# A nanobody against an archaeal FeMo-cofactor biosynthesis domain

A tyrosine, flanked by a glutamate and a glycine just where a loop runs into a helix, is the landmark of this site. It belongs to our target, an archaeal dinitrogenase iron-molybdenum cofactor biosynthesis domain-containing protein. Every structure and binding outcome here is computed, and none is measured.

Target sequence: MRVKIAIPVKDNEGLESVISDVFSRAKYFFIGELEKERLVESSIIENEYTSLEYGAGPLVIKMLKDKGVKVVATREIGMGASSLLKSYGIKRIQASEGTTVKELIKLIQREL

Starting nanobody: EVQLVESGGGLVQAGGSLRLSCVASGISLAGGYTAWYRQPPGNERDWVATIYRDVIVYADSVKGRFTVSRDNAKNTLYLQMNSLEPEDTATYYCWDNSGKIWGQGTLVTVSS

In silico complex, binder last:
């Protein structure tokens, strides 16, 4: 069974990318597919909503939902975005500052 | 002189419908980020729905009952509220990101 994940990241460095401090206005999103214990596909996309001063959360979350994302790893997330994730059935995993995508994939795999 | 003016609020019985309007002046709503929020008595302001370009996103609590639309010729955002419940009682506010302004609000009271 494949599970699609998303991680907001500061840069486009693949598995070495570092989690963004922010969710909705993150510059990039790492999108990956996990099958059991393996990352089988991945890409990094630019966040088209990063320039919005307010309200990017609902738009970002709808974009992730439409891509089939089931799990996100985030540092901090606003209340409205958190509620919408729950309503779309997207699981959120809390992440620490400075964590790389590689490290977060291991954490996500343990939480699945 | 940028202004948003909400209207259409009032007293309505549970199960009823209301249509709220938010008329903008001094800015154009076309293609921009405009949203509905509501503040229940004694509570914080909650996000209801957003329209940005052609994307519309709803809070889980109103999905399927409320519909957002925009009439660019009239520079007006609408919120059609159907199947109203007492929990929908609140002052409804319009927010526009380009103008960075709120309207004054329109009170909706849903009685059982």
């Amino acid at each position: 069974m494949r599970v699609k994940i998303a991680i907001p990241v500061k840069d486009n460095e693949g598995l070495e990318s570092v989690i963004s401090d922010v969710f909705s206005r993150a510059k990039y999103f790492f999108i990956g597919e996990l099958e059991k214990e393996r990352l089988v596909e991945s890409s990094i996309i630019e966040n088209e909503y990063t320039s919005l001063e307010y309200g990017a959360g609902p738009l970002v979350i709808k974009m992730l939902k439409d891509k089939g994302v089931k799990v996100v790893a985030t540092r901090e997330i606003g209340m409205g975005a958190s509620s919408l994730l729950k309503s779309y059935g997207i699981k959120r995993i809390q992440a620490s500052e400075g964590t790389t995508v590689k490290e977060l994939i291991k954490l996500i795999q343990r939480e699945l | 002189e940028v202004q948003l003016v909400e209207s259409g609020g009032g007293l309505v019985q549970a199960g009823g419908s209301l249509r709220l309007s938010c008329v903008a002046s001094g800015i154009s709503l076309a293609g921009g980020y405009t949203a509905w929020y509501r503040q229940p008595p004694g509570n914080e302001r909650d996000w209801v729905a957003t329209i940005y370009r052609d994307v519309i996103v709803y809070a889980d609590s109103v999905k399927g009952r409320f519909t957002v639309s925009r009439d660019n010729a009239k520079n007006t955002l609408y919120l059609q509220m159907n199947s109203l419940e007492p929990e929908d009682t609140a002052t409804y506010y319009c927010w526009d990101n380009s103008g960075k302004i709120w309207g004054q609000g329109t009170l909706v009271t849903v009685s059982s």

Residues are numbered sequentially along each chain, with no antibody numbering scheme. The site comprises the target's loop from E48 to G55, the following helix with P58, L59 and K62, and another helix carrying L84 and S87. The nanobody meets it with both CDR and framework residues. All mutations are in the nanobody, and each candidate is compared with the template, the best design up to that point.

## Candidate 1: Y33->L

Judged against the starting design, Y33->L in CDR1 is predicted to confer much better binding. The tyrosine lies against the target's L52, G55 and L59 and hydrogen-bonds to the G55 backbone. Leucine gives up that bond, keeps both target leucines and reaches A56. I infer that a compact, branched hydrocarbon fits this greasy patch well enough to outweigh the lost bond. This becomes the template.

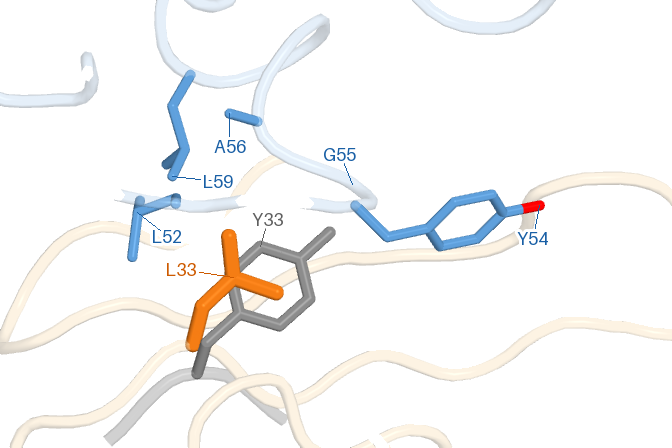
Y33->L beside the target's L52, G55, A56 and L59, with the old side chain gray, the new one orange and target residues blue. In every panel, a dashed line is a polar contact in that particular model; only those that persist from model to model count as bonds in the text.

## Candidate 2: Y52->F/N97->K

Y52->F/N97->K likely makes a far poorer binder, and the model cannot place it reliably. In the template, Y52 of CDR2 rests on the target's Y49, L52 and L59, while N97 of CDR3 touches target L52 and hydrogen-bonds to the backbone of E53 and Y54. One mutation removes a hydroxyl, and the other replaces a short amide with a long cation. Either could be responsible, and neither is kept.

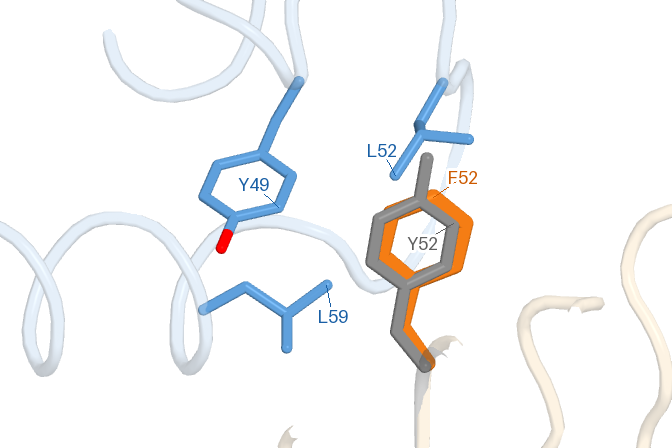
The Y52->F mutation with the target's Y49, L52 and L59.

## Candidate 3: N97->H

With N97->H alone, binding would probably be about the same. Histidine preserves the contact with target L52 and the bond to the E53 backbone, and leans on Y54 where asparagine bonded to its backbone. That looks like an even trade, and the template keeps N97.

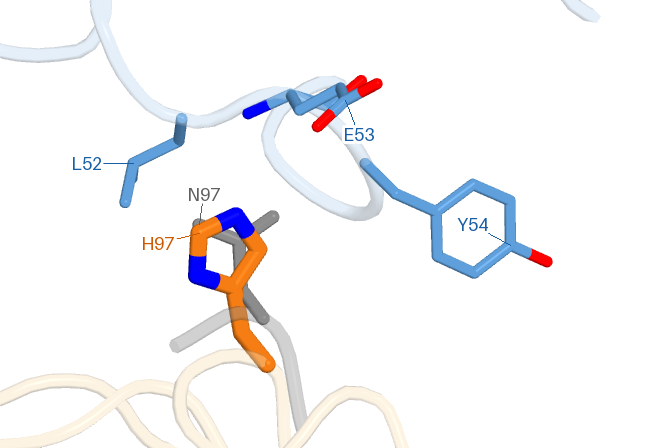
N97->H beside the target's L52, E53 and Y54.

## Candidate 4: L33->T

L33->T is expected to lower affinity sharply, and no dependable complex emerges. The leucine sits among the target's L52, A56 and L59. Threonine is shorter and partly polar, so it plausibly leaves this patch underfilled while burying a hydroxyl against hydrocarbon. L33 stays.

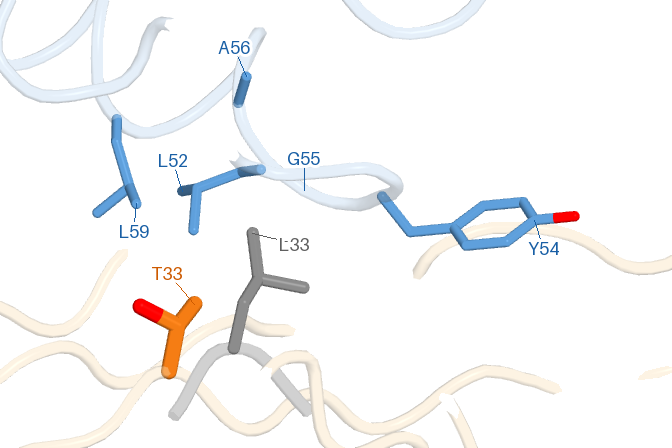
L33->T with the target's L52, G55, A56 and L59.

## Candidate 5: N97->G

Introducing N97->G leaves predicted affinity essentially unchanged. Glycine loses the contact with target L52 and the bonds to the E53 and Y54 backbone, and only grazes E53. Elsewhere, the nanobody's framework W47 picks up the target's G80. Either that compensates or the asparagine contributes little in this template, which stays as it is.

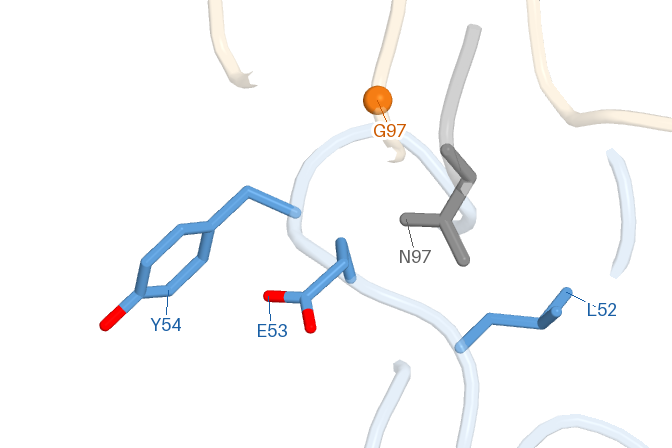
N97->G near the target's L52, E53 and Y54.

## Candidate 6: L29->I/N97->D

Relative to the template, L29->I/N97->D is predicted to confer improved binding. Position 29, in CDR1, has no persistent target contact with either side chain. D97 retains the contact with target L52 and the bond to the E53 backbone, loses the bond to Y54, and puts its negative charge near that of E53.

These contacts do not explain a gain, since neighboring carboxylates ordinarily repel. An effect on the shape of either CDR is possible, but neither mutation can be credited alone. Both go into the new template.

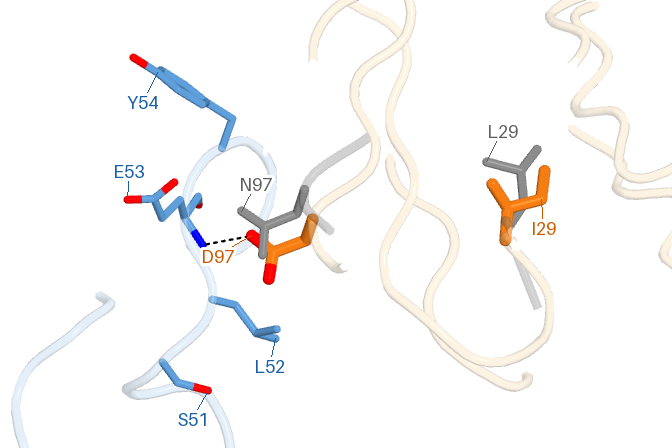
L29->I/N97->D, with the target's S51, L52, E53 and Y54.

## Candidate 7: W95->I

W95->I in CDR3 likely gives a poorer binder. Tryptophan both lies against the target's Y54 and hydrogen-bonds to its backbone, whereas isoleucine offers only the nonpolar contact.

The neighbors adjust too. The nanobody's framework Y37 loses its contact with target Y54 and its bond to the G55 backbone, and L33 trades target A56 for Y54. D97 gains a bond to the Y54 backbone and V57 reaches target L84, but these apparently fail to make up for the disturbed grip on the loop. W95 is retained.

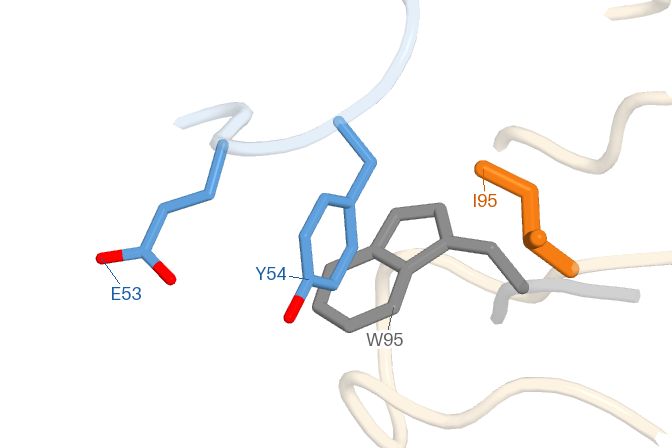
W95->I beside the target's E53 and Y54.

## Candidate 8: Y52->R

If Y52->R were made, binding would probably be compromised. Arginine forms a salt bridge with the target's E48 and still contacts Y49 and L59, but lets go of target L52. The nanobody's L33 also loses A56 and its Y37 loses some contact with G55, while D97 is no longer close to target E53. An exposed salt bridge is often worth little, and here it seems a poor exchange for the ring's fit. The tyrosine stays.

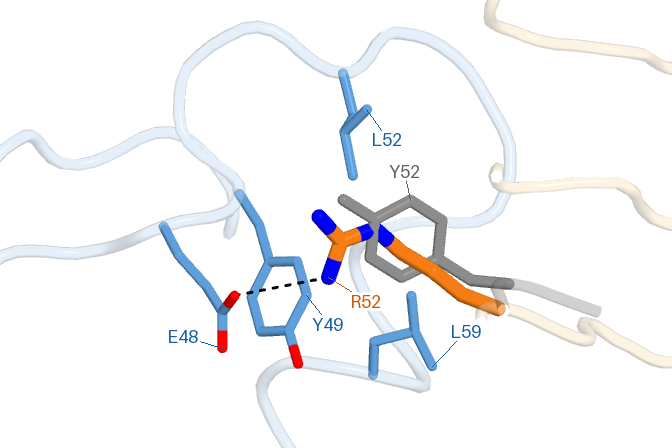
Y52->R among the target's E48, Y49, L52 and L59.

## Candidate 9: L33->A/D97->H

L33->A/D97->H is expected to lower affinity greatly, leaving the nanobody without a convincing placement. Alanine removes most of the side chain that covers the target's L52, G55, A56 and L59, and histidine replaces the aspartate bonded to the E53 backbone. I suspect the alanine, because threonine at 33 was so costly and histidine at 97 was tolerated. That was in an earlier template, though, and this pair does not separate the two. Neither is carried forward.

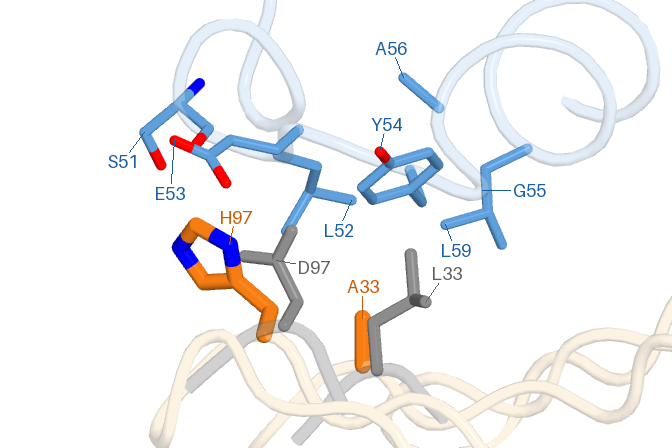
L33->A/D97->H along the target's loop from S51 to G55, with A56 and L59.

## Candidate 10: Y52->G

Introducing Y52->G decreases predicted affinity severely, and the docking becomes uncertain. Glycine has nothing to put in place of the ring that spans the target's Y49, L52 and L59, and it may loosen CDR2 as well. The template is unchanged.

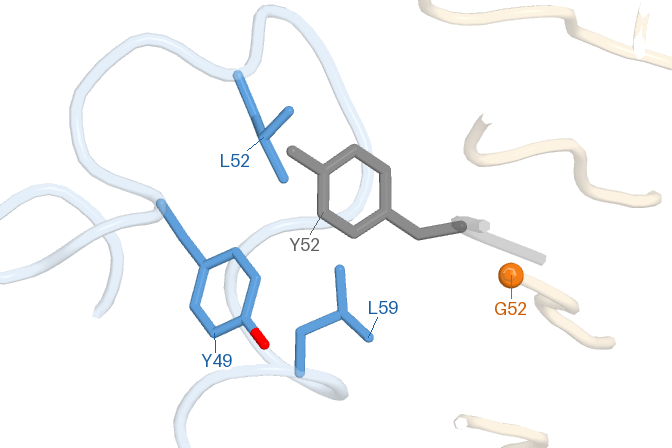
Y52->G with the target's Y49, L52 and L59.

## Candidate 11: Y52->A/R53->T

Judged against the template, Y52->A/R53->T is predicted to confer much weaker binding, again without a trustworthy complex. Alanine strips away the ring at 52, and threonine replaces a CDR2 arginine that only brushes the target's E48. Losing the ring is the likelier cause, given the glycine result, although a contribution from R53->T cannot be excluded. Both are dropped.

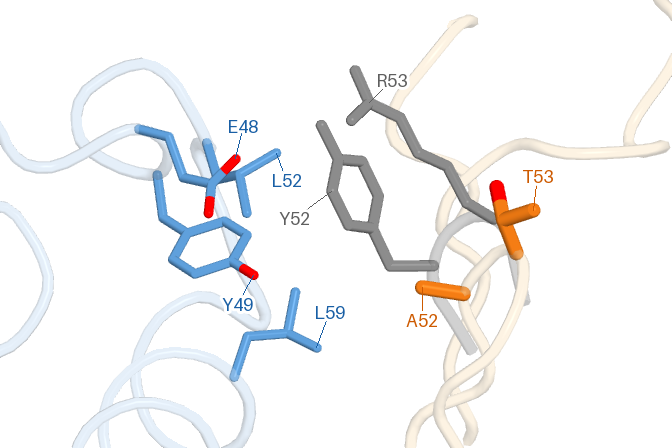
Y52->A/R53->T with the target's E48, Y49, L52 and L59.

## Candidate 12: Y52->W

Y52->W likely yields a poorer binder than the template. The indole still meets the target's Y49 and L59 but, like arginine, misses target L52. Being large and aromatic appears insufficient, and the position seems to need a shape that also reaches that leucine. Y52 remains.

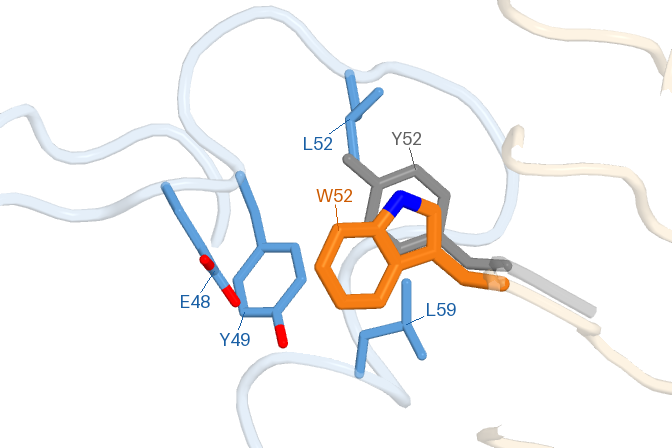
Y52->W among the target's E48, Y49, L52 and L59.

## Candidate 13: W95->T

With W95->T, binding would probably be little affected. Threonine touches the target's Y54 but lacks tryptophan's bond to its backbone, and the nanobody's D97 now makes a main-chain hydrogen bond with Y54. Its Y37 loses both contact and bond with target G55 while gaining M79, and its L33 loses target L52.

Isoleucine lost the same two hydrogen bonds and fared worse, so those losses alone cannot decide the outcome. The contacts do not clearly explain the difference. The template keeps W95.

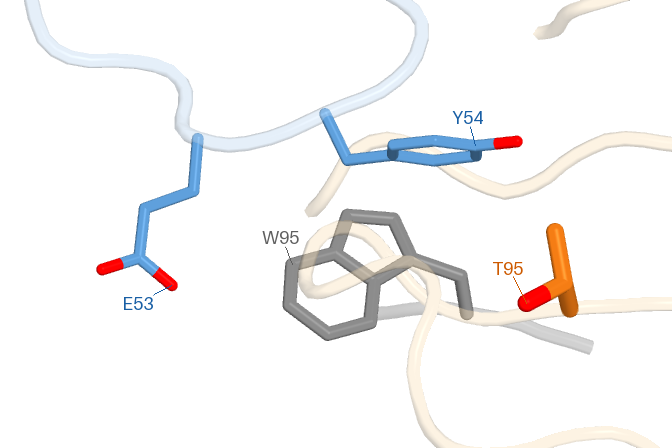
W95->T beside the target's E53 and Y54.

## Candidate 14: S98->K

S98->K in CDR3 is expected to raise affinity. Neither serine nor lysine makes a lasting contact with the target, so there is no direct explanation. The added positive charge might complement the acidic target loop from a distance, or offset the nanobody's neighboring D97, but both ideas are conjecture. This is the new template.

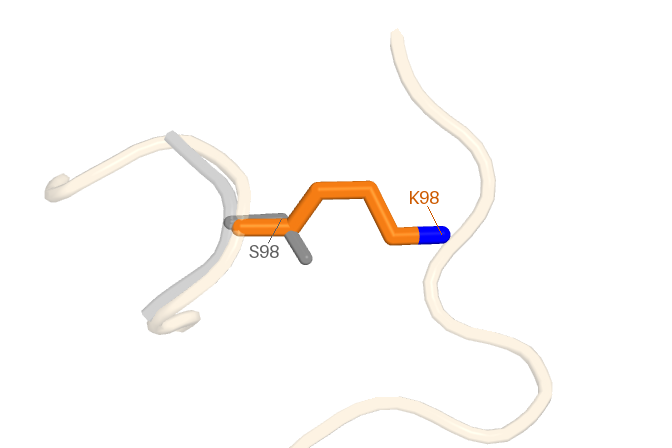
S98->K, with no target residue near enough to be drawn.

## Candidate 15: D97->S

Introducing D97->S decreases predicted affinity substantially. Serine removes the like-charge pairing with the target's E53 and bonds to the Y54 backbone, but gives up the E53 backbone bond and the contact with target L52. The nanobody's L33 also loses that leucine, and Y37 loses its contact with Y54 and its bond to G55. New contacts from L33, V57 and D60 to the target's G55, L59 and S87, respectively, do not appear to compensate.

Glycine was tolerated here in an earlier template, so the bonds made by residue 97 cannot be universally required. The cost may depend on the surrounding sequence and the wider shift along the loop. D97 stays.

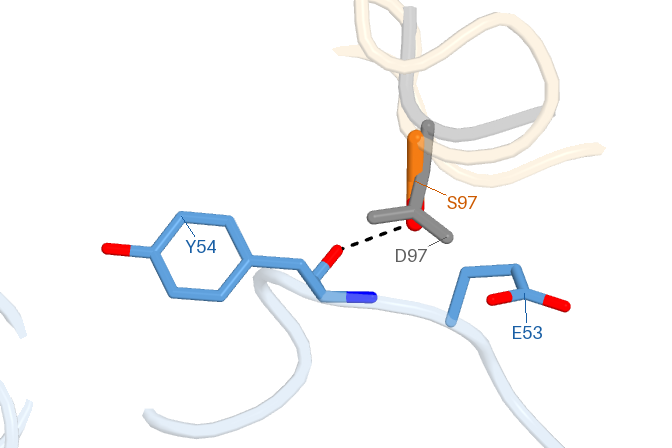
D97->S near the target's E53 and Y54, with the old binder laid onto the new pose.

## Candidate 16: T50->S/K100->D

Against the template, T50->S/K100->D is predicted to confer greatly diminished binding, and no reliable arrangement is found. T50 of CDR2 hydrogen-bonds to the target's G55 backbone and touches G55 and L59. Serine keeps its hydroxyl but not its methyl. K100 of CDR3 forms a salt bridge with target E53, which aspartate would turn into a repulsion. The charge reversal is the more obvious suspect, but it is not tested alone. Neither mutation is kept.

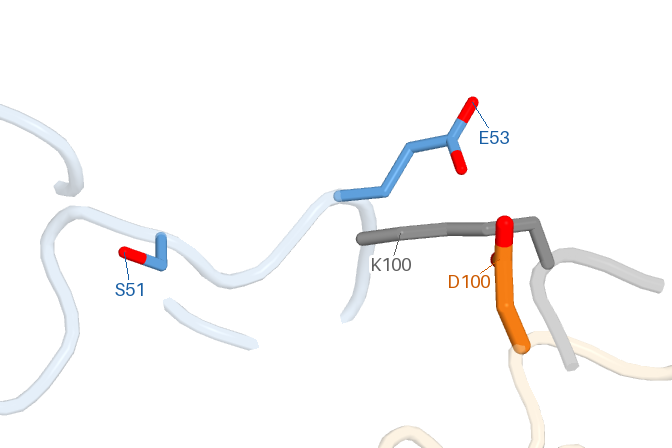
The K100->D mutation near the target's S51 and E53.

## What this target wants

The best design overall is candidate 14, carrying L29->I/Y33->L/N97->D/S98->K. It is predicted to bind far better than the starting nanobody, with moderate confidence in the modelled interface.

Final nanobody: EVQLVESGGGLVQAGGSLRLSCVASGISIAGGLTAWYRQPPGNERDWVATIYRDVIVYADSVKGRFTVSRDNAKNTLYLQMNSLEPEDTATYYCWDDKGKIWGQGTLVTVSS

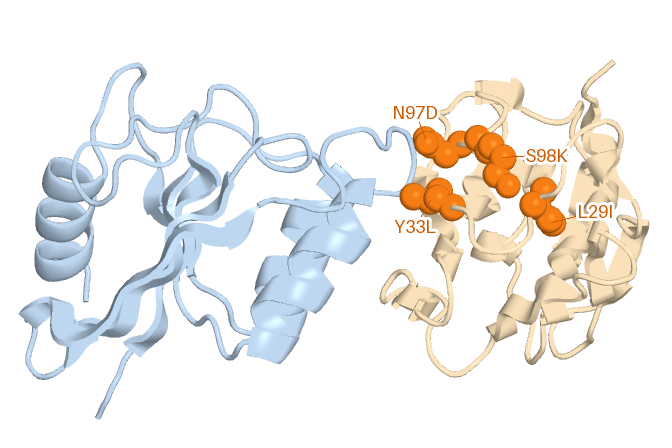
The whole final complex, with the target pale blue, the nanobody pale orange and side chains that differ from the start as orange spheres.

The predictions most clearly favor a well-fitted cover for the target's L52 and L59: leucine at nanobody position 33 and tyrosine at 52. Leucine outperforms both tyrosine and threonine at 33, and every candidate that replaces Y52 is worse.

Along the target's E53 to G55, the favored design pairs aromatic contact with backbone hydrogen bonds. The nanobody's Y37, W95 and W102 surround Y54, while Y37 and T50 bond to G55, W95 to Y54 and D97 to E53. K100 supplies the countercharge to E53. Position 95 accepts threonine but suffers with isoleucine. The predictions also favor K98, and I29 together with D97, for reasons the contacts leave open.

On the helices, the nanobody's W47, V55 and V57 provide nonpolar contact across the target's P58, L59, K62 and L84, and D60 bonds to S87. These positions were never varied, so their preferences are unknown.

The predictions argue against small or polar residues at 33, against shrinking or enlarging Y52 or trading it for a salt bridge, against serine at 97 in the final sequence, and against making K100 acidic together with trimming T50.